An antibody Fv against a helical face of a bacterial DUF2922 protein

A leucine stood out on one helix of this site, a patch of hydrocarbon with glutamates close on either side. The target was a bacterial DUF2922 domain-containing protein, possibly a single domain of it, and the binder was an antibody Fv. All structures and changes in binding described here were predicted by computation, and none was confirmed by measurement.

Target sequence: MGERRFFKVLVYEGGEEPKVEVTVPLKLAKWALKILPVVKGEVEKHADLDFESLKELLEEGFNELEELEPLDLVKVNDGDTRVRIAIE

Starting Fv: VH: QVQLQESGPGLVAPSQSLSITCTVSGFSLTNFSVNWVRQPPGKGLEWLGMIDTAGRTGYNSALKSRLSISKDNSKSQVFLKMNSLHTDDTARYYCARLSLMGFQYWGQGTTLTVSS VL: DIVLTQSPASLSASVGETVTITCRASGNVGKHVAWYQQKQGKSPQLLVYYAKFLFDGVPSRFSGSGSGTQYSLKINSLQPEDFGSYYCQHGTGTSSTFGGGTKLEIK

Folding the sequences together gives this model.
């Protein structure tokens, strides 16, 4: 059993509990890049997030993802909606 | 706890050479590039150069004839050398870690004064 | 070499106002633009990267936008802690450059 780290996509609608929560093990970094299109439709129901720019950024930094410390990669605030994309 | 810390001589005479060391912790120099930036008193930020994960370097074209950047991965140290110092080289010198998010971690900087 | 032209060089504004700082690149920088805040006597701190993404811990009143050669940092509803200097920055694999800076002062 190795140390567990996660790639997360979280969408909040005015509360402290996420309305959308996607969690993928970080050592599956290629999977993290592949799930962004899957969650795009659900997130766009709640927030205006530039997924194409996000995908471009993550593809350019792909080899770096596992080496990063725990942090929020992207935070977007749009009215009461908050989007958080993080490495934990 | 990513950390960078610069150490240098503080005061140097004109025409001499500068050597500043950036000591890093919380990450490996094989995984992230380190960049050097300076700021003259009351002035803006000026990028000096970088060394990447593979040891390749890049320099500000206006300064490149006087600059040399190297590193020792095993010691977690990056070195900035600058020759033929002028009083205009008086500045605070920073090292910073580059990631896909830009320069998210900076050292506190070390001040260099070039004076007779 | 890419040159970044920041405007205005200085700006006076009151708490509660909205301000915009612009950064024009001498060539297409492909959204590889970041914004930094620097308070007097402190190291620069990252605000925005890849033109529009807010770095961790940065208040939502900050936003970045732009593409091609034109980029902006917008600060809504200025707070007392927002006064200081702001820099745009562009970098590629082995080179980087900063804009000339914008000093944001209380009116």
């Amino acid at each position: 059993m190795g140390e567990r780290r996660f790639f997360k996509v979280l969408v909040y609608e005015g509360g402290e509990e996420p309305k959308v929560e996607v969690t993928v093990p970080l050592k599956l970094a290629k999977w993290a890049l592949k799930i962004l299109p899957v969650v795009k439709g659900e997130v766009e129901k709640h927030a205006d997030l530039d997924f194409e720019s996000l995908k471009e950024l993550l593809e350019e930094g792909f080899n770096e993802l596992e080496e990063l410390e725990p942090l929020d990669l992207v935070k977007v605030n749009d009215g009461d909606t908050r989007v958080r994309i993080a490495i934990e | 706890q990513v950390q960078l810390q610069e150490s240098g001589p503080g005061l140097v005479a004109p025409s001499q050479s500068l050597s500043i060391t950036c000591t890093v912790s919380g990450f490996s120099l094989t995984n992230f590039s380190v960049n050097w930036v300076r700021q003259p008193p009351g002035k803006g930020l000026e990028w000096l150069g970088m060394i990447d994960t593979a040891g390749r370097t890049g320099y500000n074209s206006a300064l490149k004839s006087r600059l040399s950047i190297s590193k020792d991965n095993s010691k977690s140290q990056v070195f900035l050398k600058m020759n033929s110092l002028h009083t205009d080289d008086t500045a605070r010198y920073y090292c910073a870690r580059l990631s896909l998010m830009g320069f998210q971690y900076w050292g506190q900087g070390t001040t260099l004064t070039v004076s007779s | 070499d890419i040159v970044l032209t920041q405007s205005p060089a200085s700006l006076s504004a009151s708490v509660g106002e909205t301000v915009t700082i612009t950064c024009r690149a001498s060539g297409n920088v492909g959204k590889h633009v970041a914004w930094y805040q620097q308070k007097q006597g402190k190291s620069p701190q990252l605000l925005v990267y890849y033109a529009k993404f807010l770095f961790d811990g940065v208040p939502s009143r900050f936003s970045g936008s732009g593409s091609g050669t034109q980029y902006s940092l917008k600060i809504n509803s200025l707070q007392p802690e927002d006064f200081g200097s702001y820099y745009c920055q562009h970098g590629t694999g082995t080179s980087s450059t900063f804009g000339g800076g914008t000093k944001l002062e209380i009116k």

Numbering is sequential along each chain. Binder residues are marked VH or VL, and all others belong to the target. The leucine was Leu57, flanked by Glu56 and Glu60. The site ran from Asp50 along the helical stretch to Leu68 and Glu69, then into a strand carrying Leu71 to Lys75. Each mutant was compared with the parent, meaning the best design up to that point.

The first mutant was VL F53I/L54Q, in CDR-L2. VL Phe53 had packed against Ser53, Leu54 and Leu57, while VL Leu54 had no steady contact. Introducing the pair lowered predicted affinity, and the complex could not be placed with confidence. Branched isoleucine may have fitted the leucines poorly, though the glutamine could also have disturbed the loop.

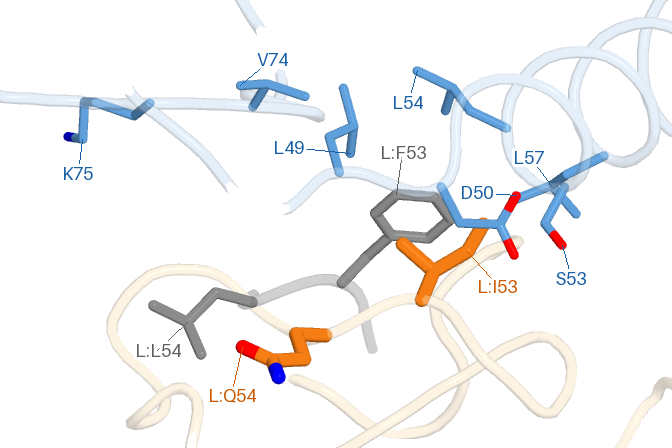
VL F53I/L54Q near target Ser53, Leu54 and Leu57, with old side chains gray, new ones orange and target residues blue. Dashes in these pictures mark polar contacts in a single prediction; the text counts only contacts that most of the models share.

VL Y50E replaced a tyrosine that lay across Ser53, Glu56 and Leu57 and hydrogen-bonded to Glu56. The takeaway was that predicted binding deteriorated sharply. No reliable pose emerged, probably because a charge now sat over Leu57, with acidic neighbours making matters worse.

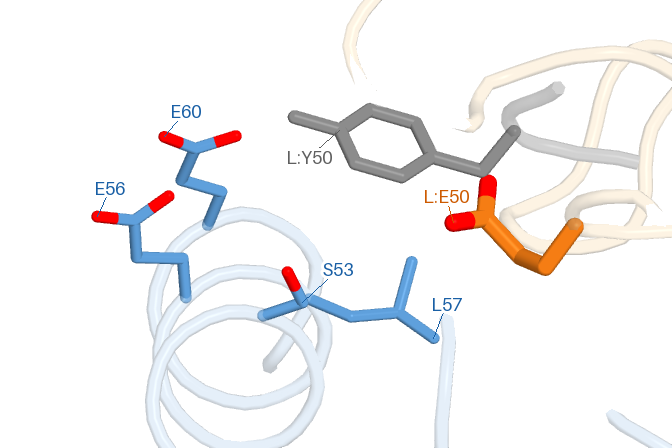
VL Y50E with target Ser53, Glu56, Leu57 and Glu60.

VH L100I came together with VL F53S. VH Leu100, in CDR-H3, had rested on Leu57, Gly61, Glu64 and Leu68, its backbone bonding to Glu64, and VL Phe53 had covered Leu54 and Leu57. In this variant, modelled recognition was far poorer, with no dependable pose. Both changes altered the packing around Leu57, so either could have been responsible.

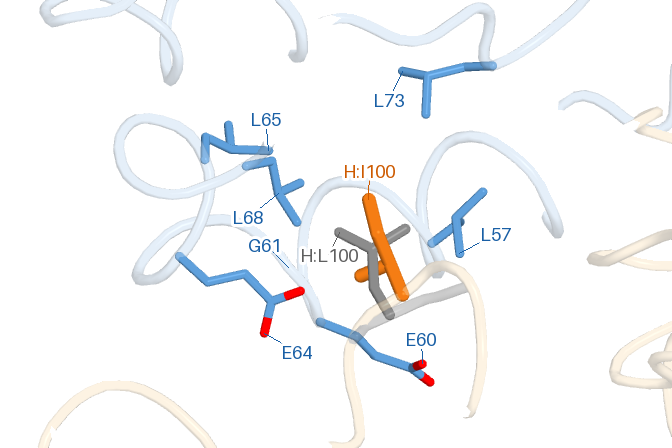
VH L100I with target Leu57, Gly61, Glu64 and Leu68.

VL Y50W/F53L exchanged the neighbouring rings that shared Ser53 and Leu57. Introducing them cut predicted affinity severely and left the docking uncertain. Both replacements were hydrophobic, so shape was the likelier problem, perhaps the bulk of tryptophan against the helix.

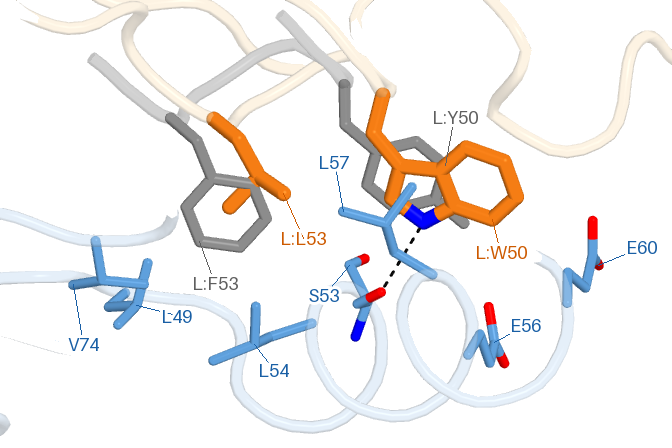
VL Y50W/F53L with target Leu54, Glu56, Leu57 and Glu60.

VL F53N changed only the ring over Ser53, Leu54 and Leu57. Here, computed binding deteriorated greatly, and no convincing complex formed. A small polar amide was presumably poor cover for leucines, costly to strip of water and offering little packing in return.

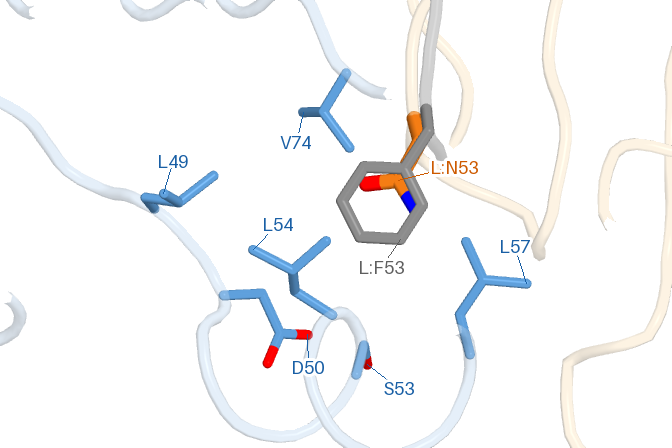
VL F53N laid onto the earlier design's pose, near target Ser53, Leu54 and Leu57.

VL Y49Q/Y50A removed both the framework tyrosine on Leu57 and the adjacent one bonded to Glu56. Predicted recognition was essentially intact, though the parent stayed. Both new residues only grazed Leu57, and VL Gln49 also brushed Leu73. VH Met101 moved from Leu71 onto Leu57 and Glu60, VL Lys31 traded Glu56 for Asp50, and VL His32 lost its bond to Glu60. The methionine may have made up for the missing rings.

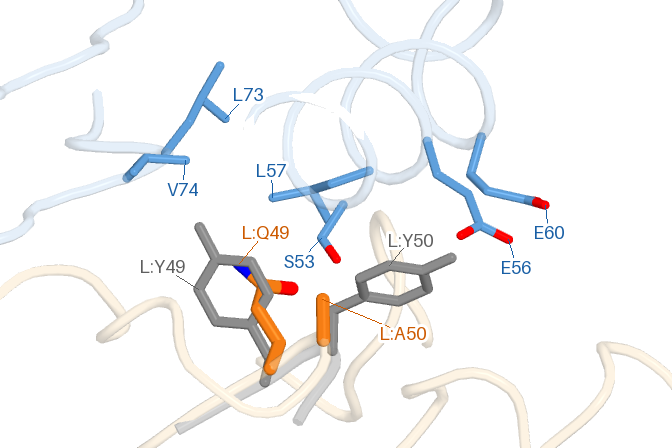
VL Y49Q/Y50A with target Glu56, Leu57, Glu60 and Leu73.

VH N31E was paired with VL Y50D. VH Asn31 had hydrogen-bonded to Glu67, and VL Tyr50 to Glu56. Introducing these changes lowered expected affinity drastically, and the pose became unreliable. Each put a carboxylate where a donor had faced a glutamate, so repulsion was plausible at both places.

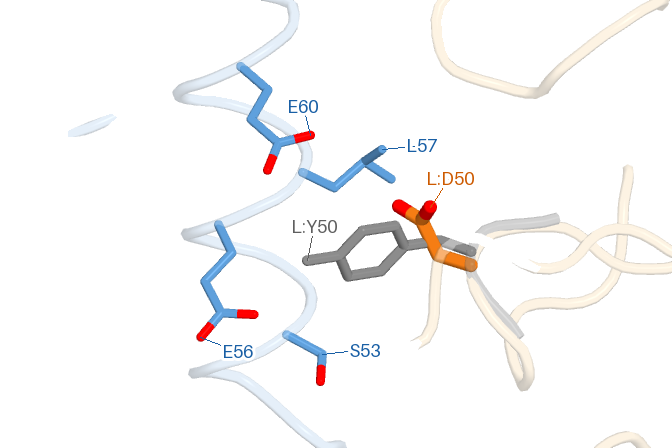
VL Y50D laid onto the earlier design's pose, near target Glu56, Leu57 and Glu60.

VL F53L/D56N altered the ring on Leu54 and Leu57, along with an aspartate that paired with Lys75 but sat close to Asp72. The upshot was that predicted binding held steady, and the parent was retained. VL Leu53 kept the ring's partners, while VL Asn56 only skimmed Asp72 and Lys75, perhaps giving up attraction and repulsion in equal measure. Leucine's acceptance here pointed to tryptophan as the trouble in VL Y50W/F53L.

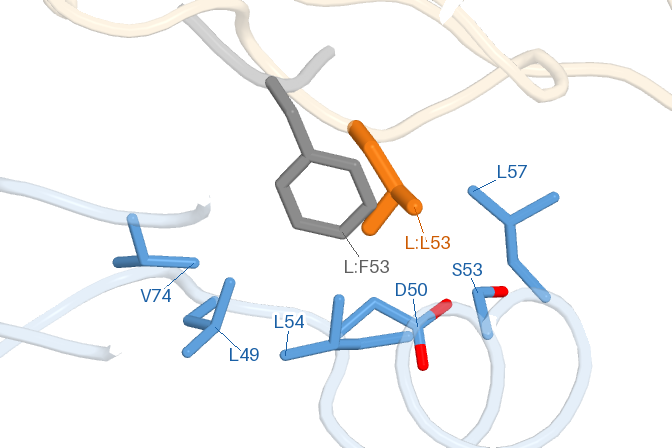
VL F53L with target Ser53, Leu54 and Leu57.

VH S99V/M101F changed CDR-H3, where the serine had scarcely reached Glu64 and Leu68 and the methionine had lain on Leu71. In this variant, modelled recognition was better, and it became the parent. VH Val99 packed on Leu68 and VH Phe101 against Glu60, while VL Phe55 took over Leu71. VL Tyr50 left Ser53 and moved its hydrogen bond from Glu56 to Glu60, and VL Asp56 lost Lys75. Added nonpolar packing probably helped, but the credit could not be divided.

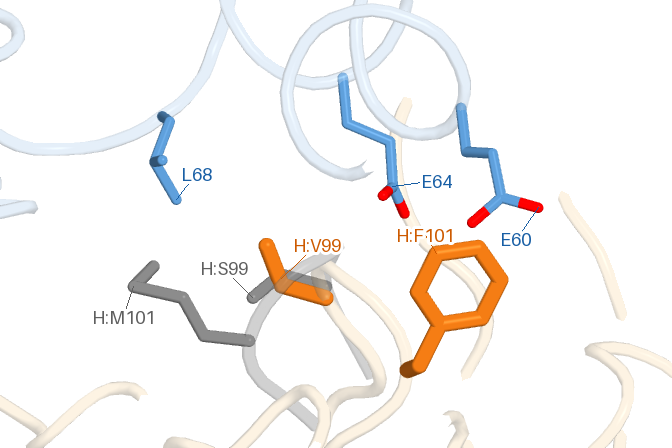
VH S99V/M101F, with the old binder laid onto the new pose, near target Glu60, Glu64 and Leu68.

VH G26L was combined with VL D56R. The glycine had only brushed Glu69, and the aspartate now hydrogen-bonded to the backbone of Asp72, still near its like charge. Introducing the pair greatly reduced predicted affinity, leaving no trustworthy pose. Arginine might have complemented Asp72, but it could have been too long, or CDR-H1 may have needed glycine's flexibility.

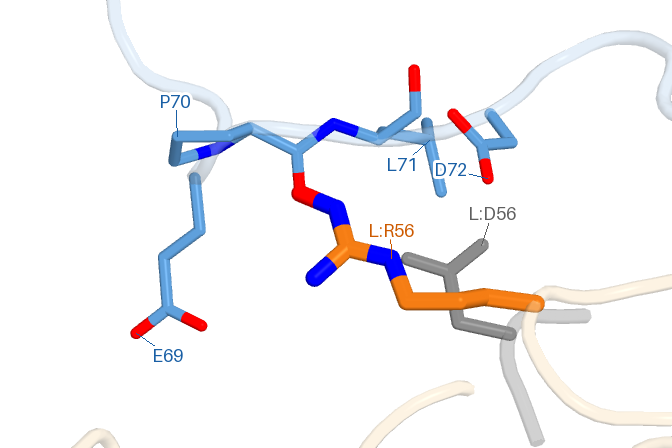
VL D56R with target Glu69, Leu71 and Asp72.

VH F32V/F101K replaced the rings lying against Glu67 and Glu60, respectively. The result was that computed binding deteriorated badly, with no settled placement. Although lysine offered Glu60 an opposite charge, the loss of broad packing surfaces may have mattered more.

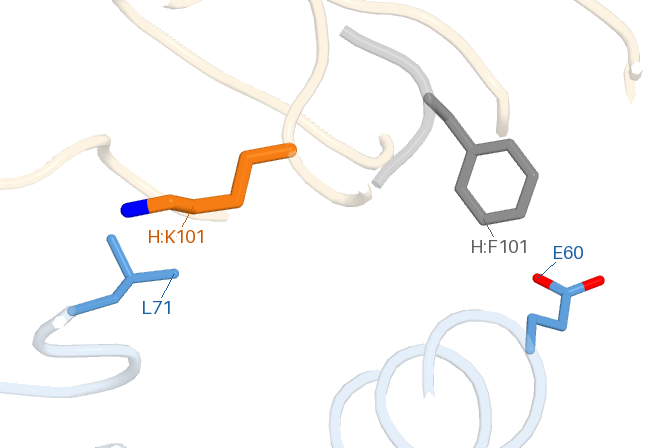
VH F101K laid onto the earlier design's pose, near target Glu60 and Leu71.

VH G26Y with VL D56Y again changed the glycine beside Glu69 and the aspartate bonded to the Asp72 backbone. Predicted recognition was poorer. VL Tyr56 leaned on Asp72 and VL Phe53 reached Val74, but VH Tyr26 found no stable partner. The new packing may not have repaid the lost hydrogen bond or glycine.

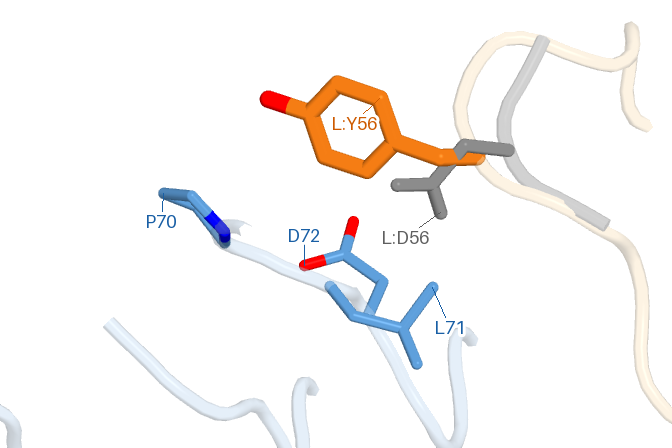
VL D56Y with target Pro70, Leu71 and Asp72.

VL K52S/G91S replaced a lysine salt-bridged to Asp50 and a CDR-L3 glycine with no steady target contact. Introducing them raised predicted affinity, and this mutant became the parent. VL Ser52 merely grazed Leu49, and VL Ser91 made no lasting contact. The contacts did not explain the gain, but the salt bridge appeared dispensable.

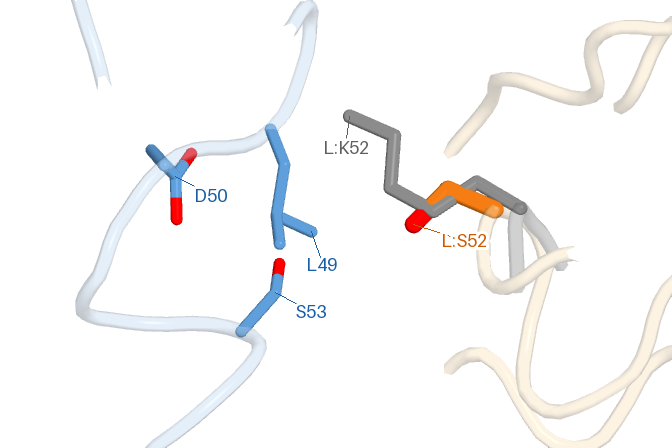
VL K52S with target Leu49, Asp50 and Ser53.

VH F32E/V99Y changed residues that both packed on Leu68, the phenylalanine also touching Glu67. The takeaway was that modelled binding deteriorated steeply, and no pose could be trusted. Glutamate probably brought an unwelcome charge beside Glu67, and tyrosine may have overfilled the valine's space.

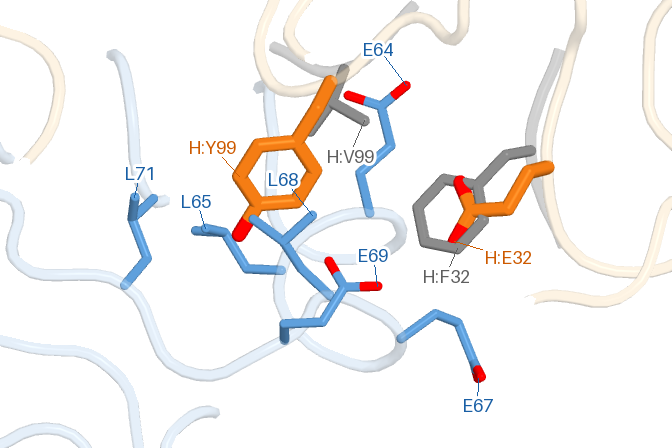
VH F32E/V99Y laid onto the earlier design's pose, near target Glu64, Glu67 and Leu68.

VH Q104H accompanied VL Y50M. The glutamine had hardly touched Leu68, whereas the tyrosine spanned Glu56, Leu57 and Glu60 and bonded to Glu60. In this variant, expected recognition was about intact, and the parent stood. VL Met50 packed on Leu57 and VH His104 had no steady contact, while VH Leu100 lost Leu65 and VL Lys31 lost Glu56. A neutral side chain that fitted over Leu57 seemed sufficient, even without the hydroxyl.

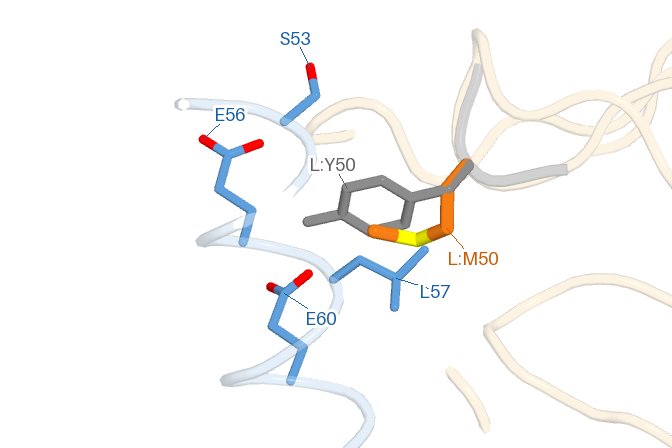
VL Y50M with target Glu56, Leu57 and Glu60.

VL Y50R changed that same tyrosine, between Glu56 and Glu60 and over Leu57, on its own. Introducing it lowered predicted affinity heavily, and the complex lost any clear pose. Since glutamate had fared similarly, the likely problem was a charge of either sign against the leucine.

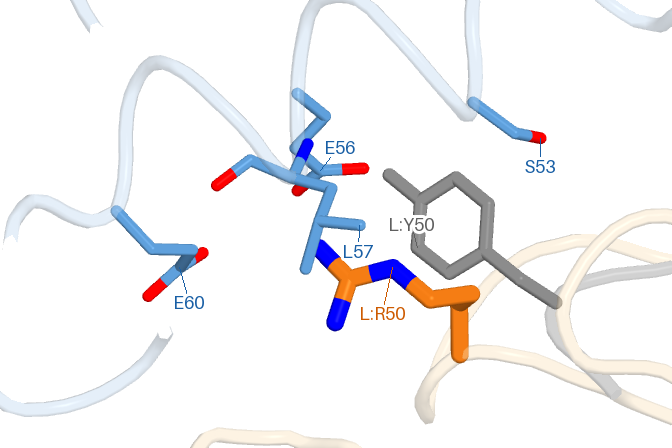
VL Y50R with target Glu56, Leu57 and Glu60.

VH Q104F replaced only the glutamine at the fringe of Leu68. This time computed binding improved, giving a new parent. VH Phe104 packed on Leu71, and contacts formed between VH Phe32 and Glu64, VL Lys31 and Asp50, and VL Tyr49 and Leu57, although VH Leu100 slipped off Gly61 and Leu65. The nonpolar ring probably helped by covering Leu71, which neither glutamine nor histidine had done.

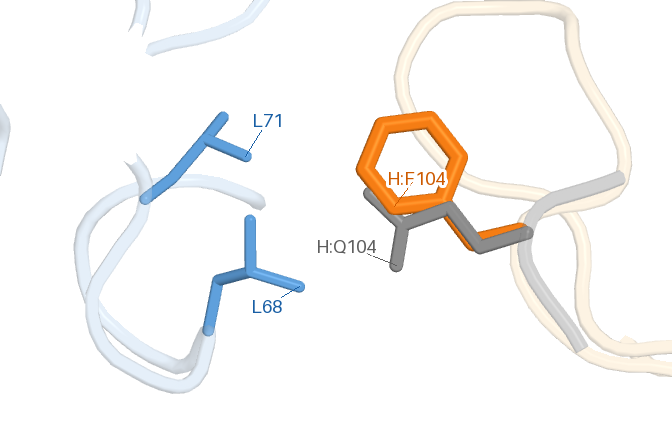
VH Q104F with target Leu68 and Leu71.

VL Y49R/Y50R replaced both tyrosines on Leu57, including the one bonded to Glu60. Predicted recognition was much poorer, with no credible pose. The outcome echoed VL Y50R alone, again suggesting that nearby glutamates could not compensate for charge over the leucine.

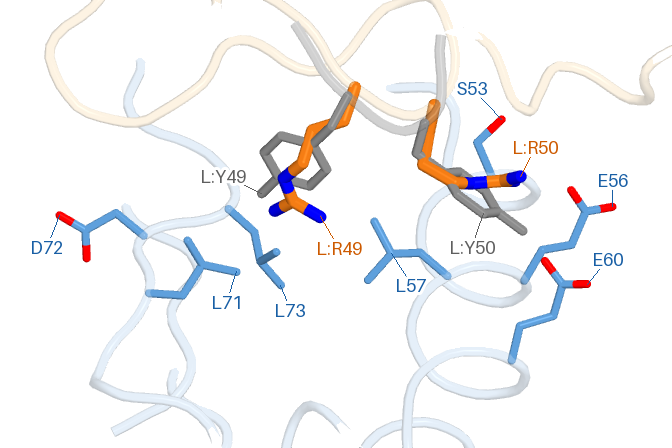
VL Y49R/Y50R laid onto the earlier design's pose, near target Glu56, Leu57 and Glu60.

The best design carried VH S99V/M101F/Q104F and VL K52S/G91S. Its modelled interface was confident, and its predicted binding was far better than at the start.

Final Fv: VH: QVQLQESGPGLVAPSQSLSITCTVSGFSLTNFSVNWVRQPPGKGLEWLGMIDTAGRTGYNSALKSRLSISKDNSKSQVFLKMNSLHTDDTARYYCARLVLFGFFYWGQGTTLTVSS VL: DIVLTQSPASLSASVGETVTITCRASGNVGKHVAWYQQKQGKSPQLLVYYASFLFDGVPSRFSGSGSGTQYSLKINSLQPEDFGSYYCQHSTGTSSTFGGGTKLEIK

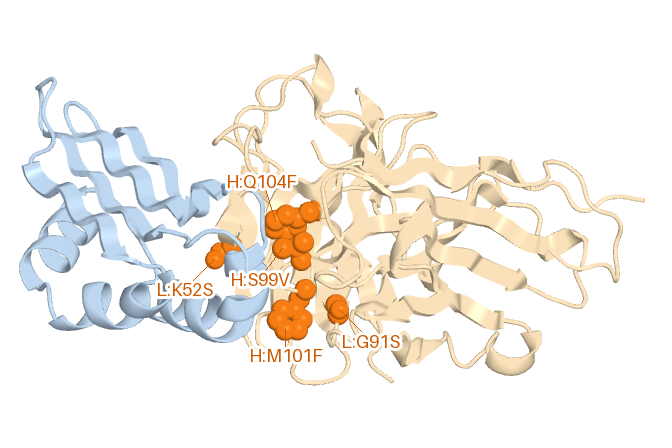
The whole final complex, with the target pale blue, the binder pale orange and side chains that differ from the start as orange spheres.

For this target, the predictions favored nonpolar cover on the leucines, with polar partners around the edge. Leu57 was met by VH Leu100 and VL Tyr49, Tyr50 and Phe53. VL position 53 needed a well-fitting hydrophobe, phenylalanine or leucine. VL position 50 accepted tyrosine and, alongside other changes, methionine or alanine. Leu68 was best served by VH Phe32 and a compact VH Val99, and Leu71 by VH Phe104. Around them, VH Asn31 bonded to Glu67, VH Arg97 paired with Glu69, VL Lys31 with Asp50 and Glu56, VL His32 bonded to Glu60 and VL Asp56 paired with Lys75, though most of these were never varied.

The predictions argued most directly against charge at VL position 50 and a small polar residue at VL position 53. Paired changes also cautioned against tryptophan at VL position 50, acids facing Glu67, losing the rings at VH positions 32 and 101, and large residues at VH positions 26 and 99 or VL position 56. Acidic as the site was, the predictions favored covering its leucines over adding positive charge.